Mutations in a nanobody designed against a cyanobacterial metal-responsive regulator

Target, a heavy metal-responsive transcriptional regulator from Cyanophyceae: MKIGELSSKSQVPIKTIRYYEEIGLLPVPERTEGHFRLFPSETIERLLFIKRLQMLGLSLQEVKECLAVFDRGELPCAELRVKLERHIKATDLQIQELTALRQQLYDTLQNWDENPQPQANIICPNLQI

Starting nanobody: QVQLQESGGGLEQAGDSLRLSCAASGLFFSLYAMGWFRQAPGKEREFVAYIDSDGGITYYTNSVKGRFTISRDNAKNTVYLQMNSLKPEDTAVYYCARQKLGGDPVEEEDYDYWGQGTQVTVSS

A model of the two together, with the target as the first chain:
Amino acid sequence: MKIGELSSKSQVPIKTIRYYEEIGLLPVPERTEGHFRLFPSETIERLLFIKRLQMLGLSLQEVKECLAVFDRGELPCAELRVKLERHIKATDLQIQELTALRQQLYDTLQNWDENPQPQANIICPNLQI
Amino acid sequence: QVQLQESGGGLEQAGDSLRLSCAASGLFFSLYAMGWFRQAPGKEREFVAYIDSDGGITYYTNSVKGRFTISRDNAKNTVYLQMNSLKPEDTAVYYCARQKLGGDPVEEEDYDYWGQGTQVTVSS
Repeated sequence: MKIGELSSKSQVPIKTIRYYEEIGLLPVPERTEGHFRLFPSETIERLLFIKRLQMLGLSLQEVKECLAVFDRGELPCAELRVKLERHIKATDLQIQELTALRQQLYDTLQNWDENPQPQANIICPNLQI
Repeated sequence: QVQLQESGGGLEQAGDSLRLSCAASGLFFSLYAMGWFRQAPGKEREFVAYIDSDGGITYYTNSVKGRFTISRDNAKNTVYLQMNSLKPEDTAVYYCARQKLGGDPVEEEDYDYWGQGTQVTVSS
């Protein structure tokens, strides 16, 4: 199919399809005698796979690595699982940091003195511990 | 909340080099691809360069290929744009932006946080 039909069926903009081709996420398509690119119908699923992984936060380099496994005739499932597990762990660490910050904020307010007295060289008496 | 602050802009002569920096605040910087855009006076903002979240893939608009290099340091939450062989046509306000997950690299609508911009002026 020509790039315009591929864009319509995949809902991926033409500029993005050309970009993915340039960075090696798509195989080089065959050309007609008129020099138009012809994409196999399998390219629709490939574009959707790229978009699904990007929505999960994988980098295009990580997506490219998974596609390389598939292009060798192997299922990329084990490779993908490893990458997803790394992203889960990285996300869990960030959640833990936010949870700790939230608790510090809560603890700071737990003993808040609503009638603080001025103290020499102290900006806020409630923040001394 | 994500805040982006560009720095390093200035006045240069044609043929000179300049390095822009973009400091990001907030969490999850390393999960997101980043882009540089620019806006010349009286023109629409245009895509300049893209780097994916781990730095493994970069992409450039044609007019800067071979002259500009985008890079990132995820430990410092910082994106850089090294601009070599500057031309008067490179004169613009340069913006750093964070791409939405699943966004298109060259579409500015697919970037959700933007810096205030830094001015780059190149005299002939």

The site spans several target helices and adjoining loops, mixing hydrophobic, polar and charged residues. All structures and outcomes here are computed, and no binding has been measured. Numbering is sequential along each chain and follows no antibody scheme. Each round mutates the template, the best design so far, which is initially the starting nanobody, whose position on the target is uncertain.

In the first round, I57D/Y59N is predicted to destabilize the complex. Two large CDR2 side chains give way to smaller, polar ones. Neither design docks reliably, so contacts cannot explain the difference, and the template stays.

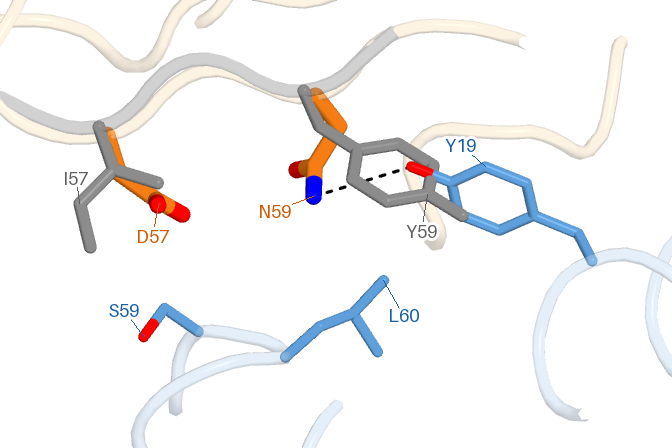
I57D/Y59N near target Tyr19, Ser59 and Leu60, with the old binder laid onto the new pose (old side chains gray, new ones orange, target residues blue). Throughout, dashed lines are the polar contacts of just the one model drawn; a bond that most other predictions lack is treated as absent in the text.

With Y50Q/D52E, predicted affinity is lost. These CDR2 mutations remove an aromatic ring and lengthen an acidic side chain. The pose remains uncertain, leaving no structural explanation, and both are dropped.

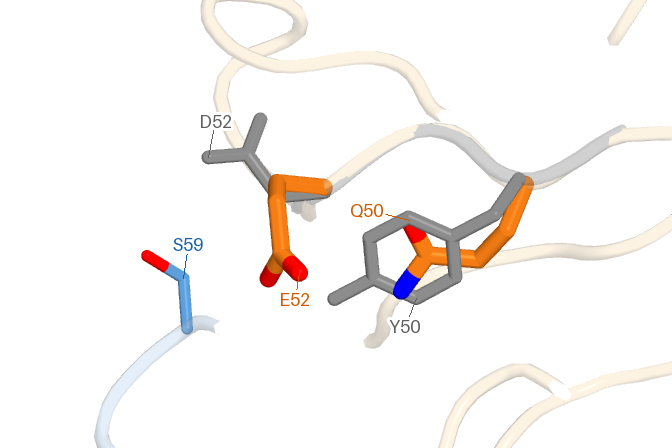
Y50Q/D52E near target Ser59, with the old binder laid onto the new pose.

The Y59I/L101H change seems to help greatly in the model, and a defined pose emerges. In CDR2, Ile59 rests against target Tyr19 and Ile23, a hydrophobic patch that plausibly suits a branched aliphatic side chain. In CDR3, His101 lies against target Met55 and Gly57. Either mutation could be responsible, and both enter the template.

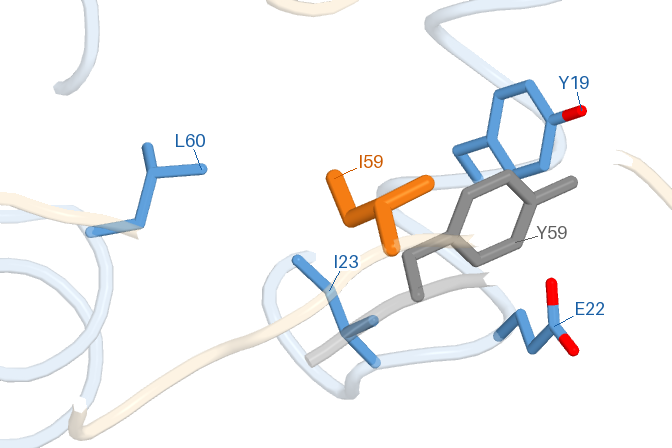
Y59I with target Tyr19, Glu22, Ile23 and Leu60.

L31R/D104Y stabilizes the modelled complex and becomes the template. In CDR1, Leu31 only grazes the target, whereas the longer Arg31 lies along target Ala90 and Gln94 and hydrogen-bonds to Thr91 and Gln94. In CDR3, Tyr104 gives up the aspartate's hydrogen bond to target Thr16 but extends its packing from Pro13 and Thr16 to Val12 and Lys51. Greater reach at either position may explain the gain.

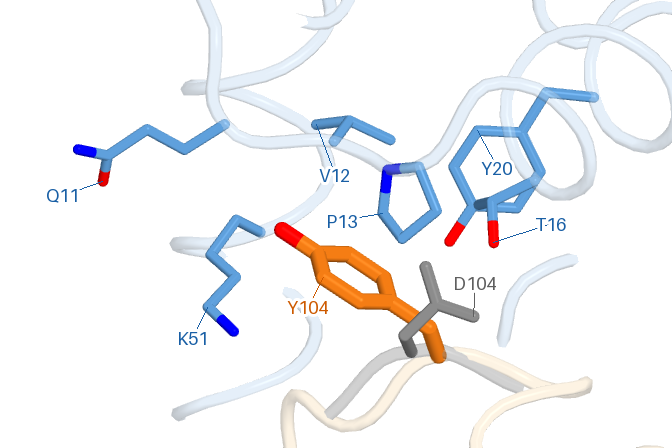
D104Y with target Val12, Pro13, Thr16 and Lys51.

As a result of L27R/G102S, computed affinity falls. Arg27 in CDR1 loses the leucine's close fit with target Leu98. In CDR3, Ser102 touches target Gln54 and Met55 but lacks the glycine's backbone hydrogen bonds to Lys51 and Gln54. Binder His101 and Tyr104 also lose contacts, suggesting a shifted loop. Neither mutation is kept.

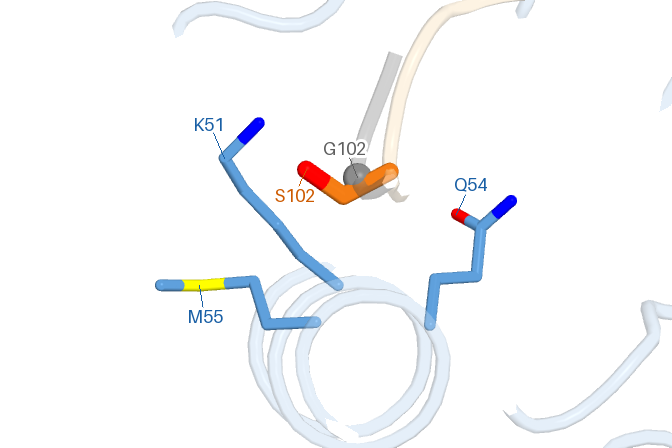
G102S with target Lys51, Gln54 and Met55.

The G103S/P105Y change appears to hurt the prediction badly and is discarded. In CDR3, Ser103 is as marginal to target Gln54 as the glycine, while Tyr105 adds target Thr16 to the proline's contact with Tyr20. However, binder Tyr104 leaves target Lys51, and binder Glu107 leaves target Pro13. Replacing a flexible glycine and a rigid proline together may reshape the loop.

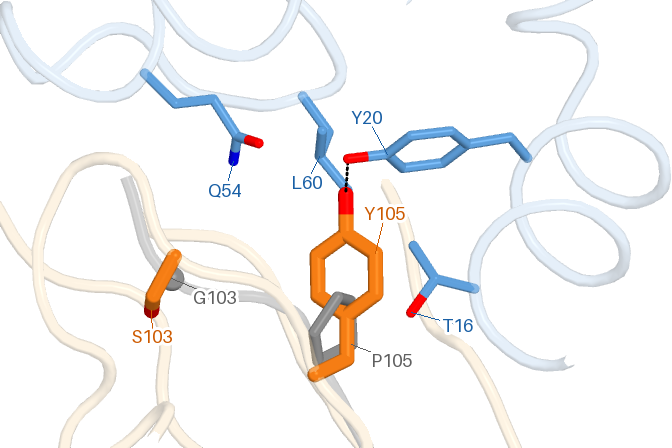
G103S/P105Y with target Thr16, Tyr20, Gln54 and Leu60.

S53T/G102A strongly destabilizes the predicted complex, so the template stands. Thr53 in CDR2 merely brushes target Ser59, as the serine does. Binder Ala102 keeps the hydrogen bond to target Lys51 and gains packing, but loses the backbone pairing with Gln54. Hydrogen bonds from binder Arg31 to target Thr91 and binder Asp54 to target Ser59 also disappear, suggesting that the disturbance spreads across the interface.

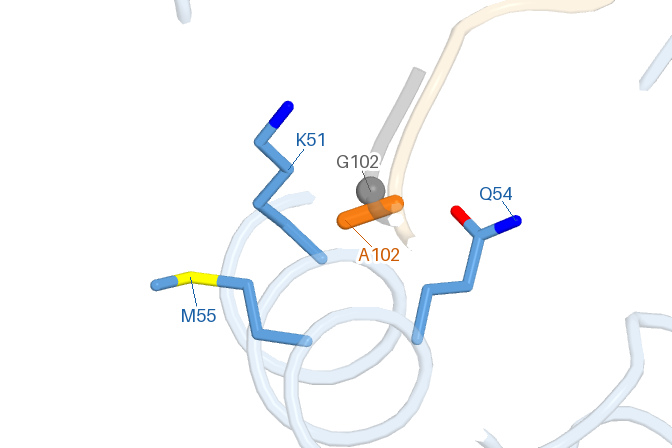
G102A with target Lys51, Gln54 and Met55.

With I59W/G102E, expected affinity drops sharply, and the pair is rejected. No reliable pose remains. Tryptophan may be too bulky for the place Ile59 occupies beside target Tyr19 and Ile23, or glutamate may disrupt the close approach of binder Gly102.

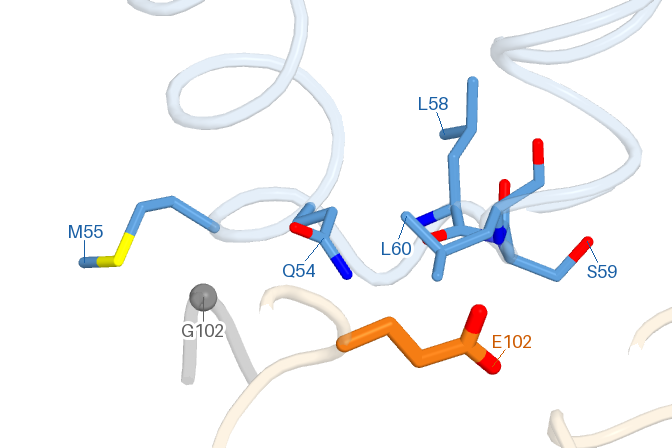
G102E near target Gln54, Met55 and Leu58, with the variant laid onto the earlier design's pose.

The G102P/Y104G change seems to do essentially nothing to predicted binding and is not adopted. Binder Pro102 trades the glycine's hydrogen bonds for packing against target Gln54 and Met55, and Gly104 gives up the tyrosine's broad contact. Binder Gly103, however, forms a new backbone hydrogen bond to target Gln54. This may compensate, suggesting that CDR3 has another workable arrangement.

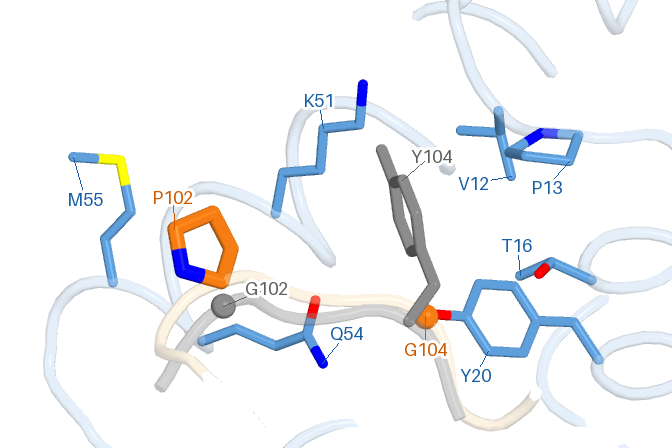
G102P/Y104G with target Val12, Pro13, Thr16, Lys51, Gln54 and Met55.

F28M/D52Y is predicted to destabilize the complex severely, and the nanobody loses its defined placement. In the template, which is retained, Phe28 of CDR1 covers target Gln94 and Leu98, while Asp52 sits against target Ser59 and hydrogen-bonds to the backbone of Leu60 and Gln61. A tyrosine probably cannot reproduce that compact polar fit, although the methionine may share the blame.

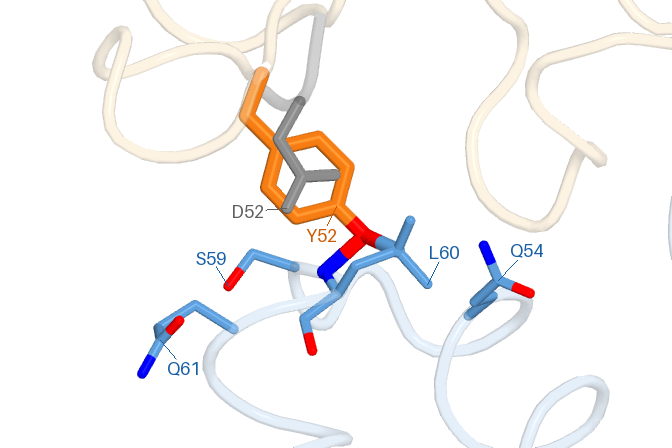
D52Y with target Gln54, Ser59, Leu60 and Gln61.

As a result of S53N/V106Q, predicted affinity is gained, and both mutations are carried forward. Binder Asn53 closes on target Ser59 and hydrogen-bonds to the backbone of Gly57. In CDR3, Gln106 keeps the valine's contact with target Tyr19, reaches Lys15 and hydrogen-bonds to Thr16. Framework Phe47 also meets target Tyr19. These longer amide side chains apparently outweigh the lost links of binder Asp54 to target Ser59 and binder Pro105 to target Tyr20.

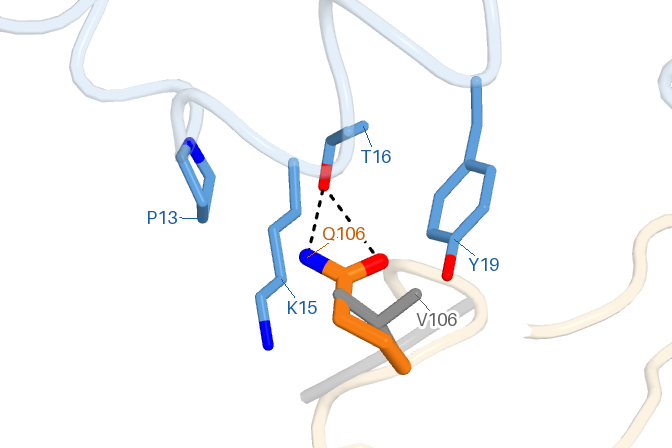
V106Q with target Pro13, Lys15, Thr16 and Tyr19.

The F28L/R31K change makes little apparent difference in the model, and the template stays. Binder Leu28 meets target Gln94 as the phenylalanine does. Binder Lys31 keeps the positive charge but loses the arginine's hydrogen bonds to target Thr91 and Gln94. A new contact between binder Leu27 and target Leu98 may offset this, or those bonds may contribute little.

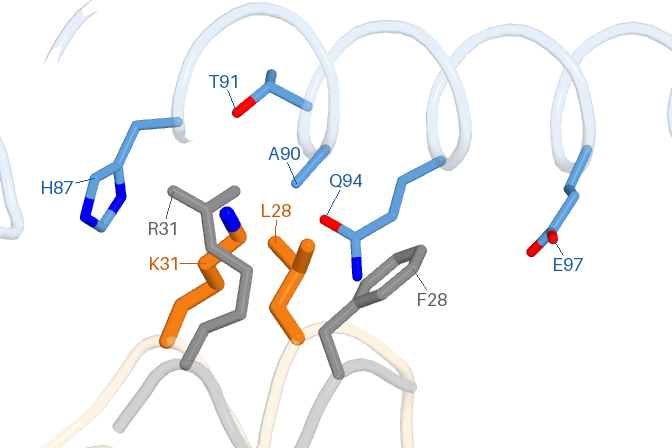
F28L/R31K with target His87, Ala90, Thr91 and Gln94.

R31W/H101T destabilizes the computed complex and is set aside. Binder Trp31 lies against target Thr91 and Gln94 without hydrogen bonding, and the smaller Thr101 retains target Met55 but not Gly57. Hydrogen bonds from binder Asn53 to target Gly57 and binder Gly102 to target Gln54 also break, so a looser hold on this central stretch may be the cause.

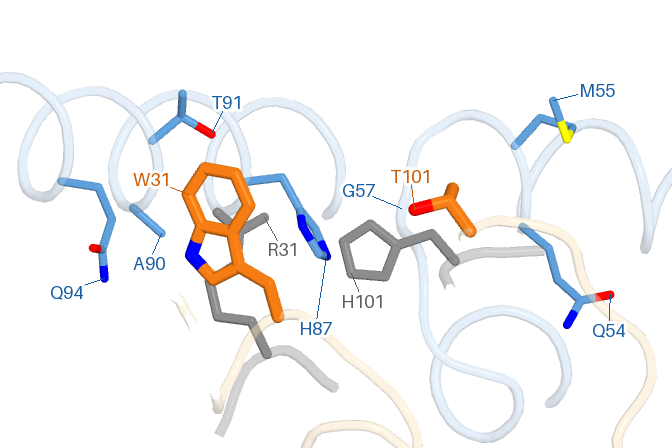
R31W/H101T with target Met55, Gly57, Thr91 and Gln94.

With F28D/G103R, modelled affinity is lost, and neither mutation is kept. Binder Asp28 stays against target Gln94 and adds a hydrogen bond, while Arg103 only skims target Tyr20 and Gln54. Binder Tyr104 separates from target Lys51, as it also does in the neutral F28L/R31K round, so the contacts do not clearly explain the decline.

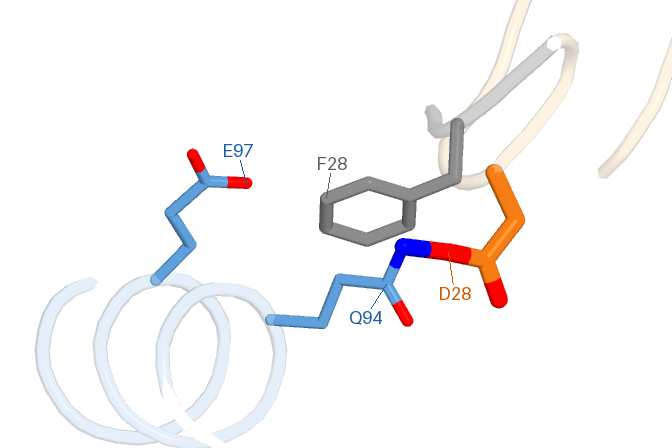
F28D with target Gln94 and Glu97.

The I57K/G102D change is predicted to hurt greatly, leaving no dependable pose, and is rejected. It puts one charge where binder Ile57 nestles among target Ile23, Leu60 and Gln61, and another where binder Gly102 approaches the target backbone. Burying either could be costly.

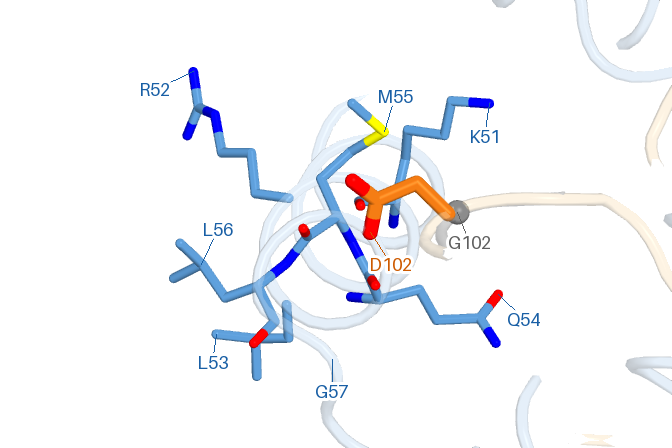
G102D near target Lys51, Gln54 and Met55, with the variant laid onto the earlier design's pose.

Y50R/G102W greatly destabilizes the modelled complex and is not retained. Binder Arg50 loses the tyrosine's packing against target Leu60. Binder Trp102 spreads over target Val12, Lys51, Gln54 and Met55 and hydrogen-bonds to Tyr20, but forfeits the glycine's backbone bonds. Binder Arg31 and Phe47 also lose contacts, suggesting that the added bulk shifts the nanobody.

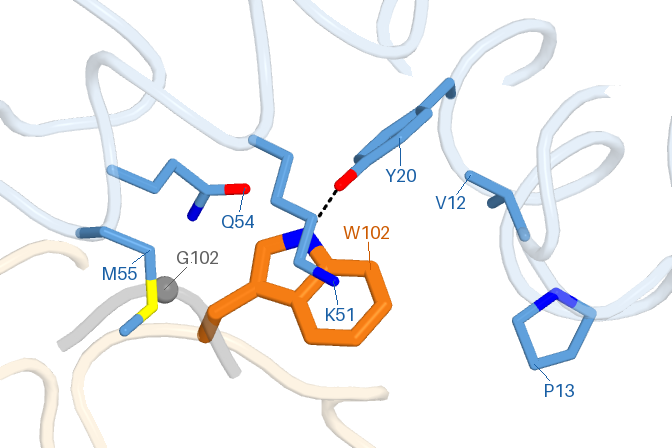
G102W with target Val12, Tyr20, Lys51, Gln54 and Met55.

The best design carries L31R/S53N/Y59I/L101H/D104Y/V106Q. It has a confidently modelled interface and is predicted to bind far better than the start.

Final nanobody: QVQLQESGGGLEQAGDSLRLSCAASGLFFSRYAMGWFRQAPGKEREFVAYIDNDGGITIYTNSVKGRFTISRDNAKNTVYLQMNSLKPEDTAVYYCARQKHGGYPQEEEDYDYWGQGTQVTVSS

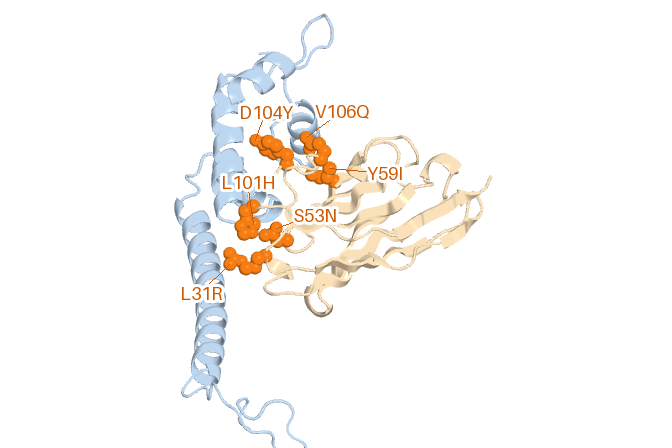
The final complex, with the target pale blue, the binder pale orange and the side chains that differ from the start as orange spheres.

Because every round pairs two mutations, individual preferences remain inferences. The predictions favor hydrophobic binder residues over target Tyr19, Ile23 and Leu60, supplied by Phe47, Tyr50, Ile57 and Ile59, with a salt bridge from framework Lys65 to target Glu22 alongside. They favor compact polar side chains, binder Asp52 and Asn53, against the target backbone from Gly57 to Gln61.

In CDR3, the predictions favor His101 against target Met55 and Gly57, and a backbone able to hydrogen-bond to target Gln54, normally through Gly102. Aromatic Tyr104 and polar Gln106 cover the target from Val12 to Tyr19. CDR1 meets the helix around target Gln94 through Phe28 and Arg31, although leucine and lysine together serve about equally well.

The predictions disfavor charges at binder positions 50 and 57, bulky aromatics at 52 and 59, and replacement of Gly103. Substitutions of Gly102 fare poorly even when they add packing, except for proline paired with glycine at position 104.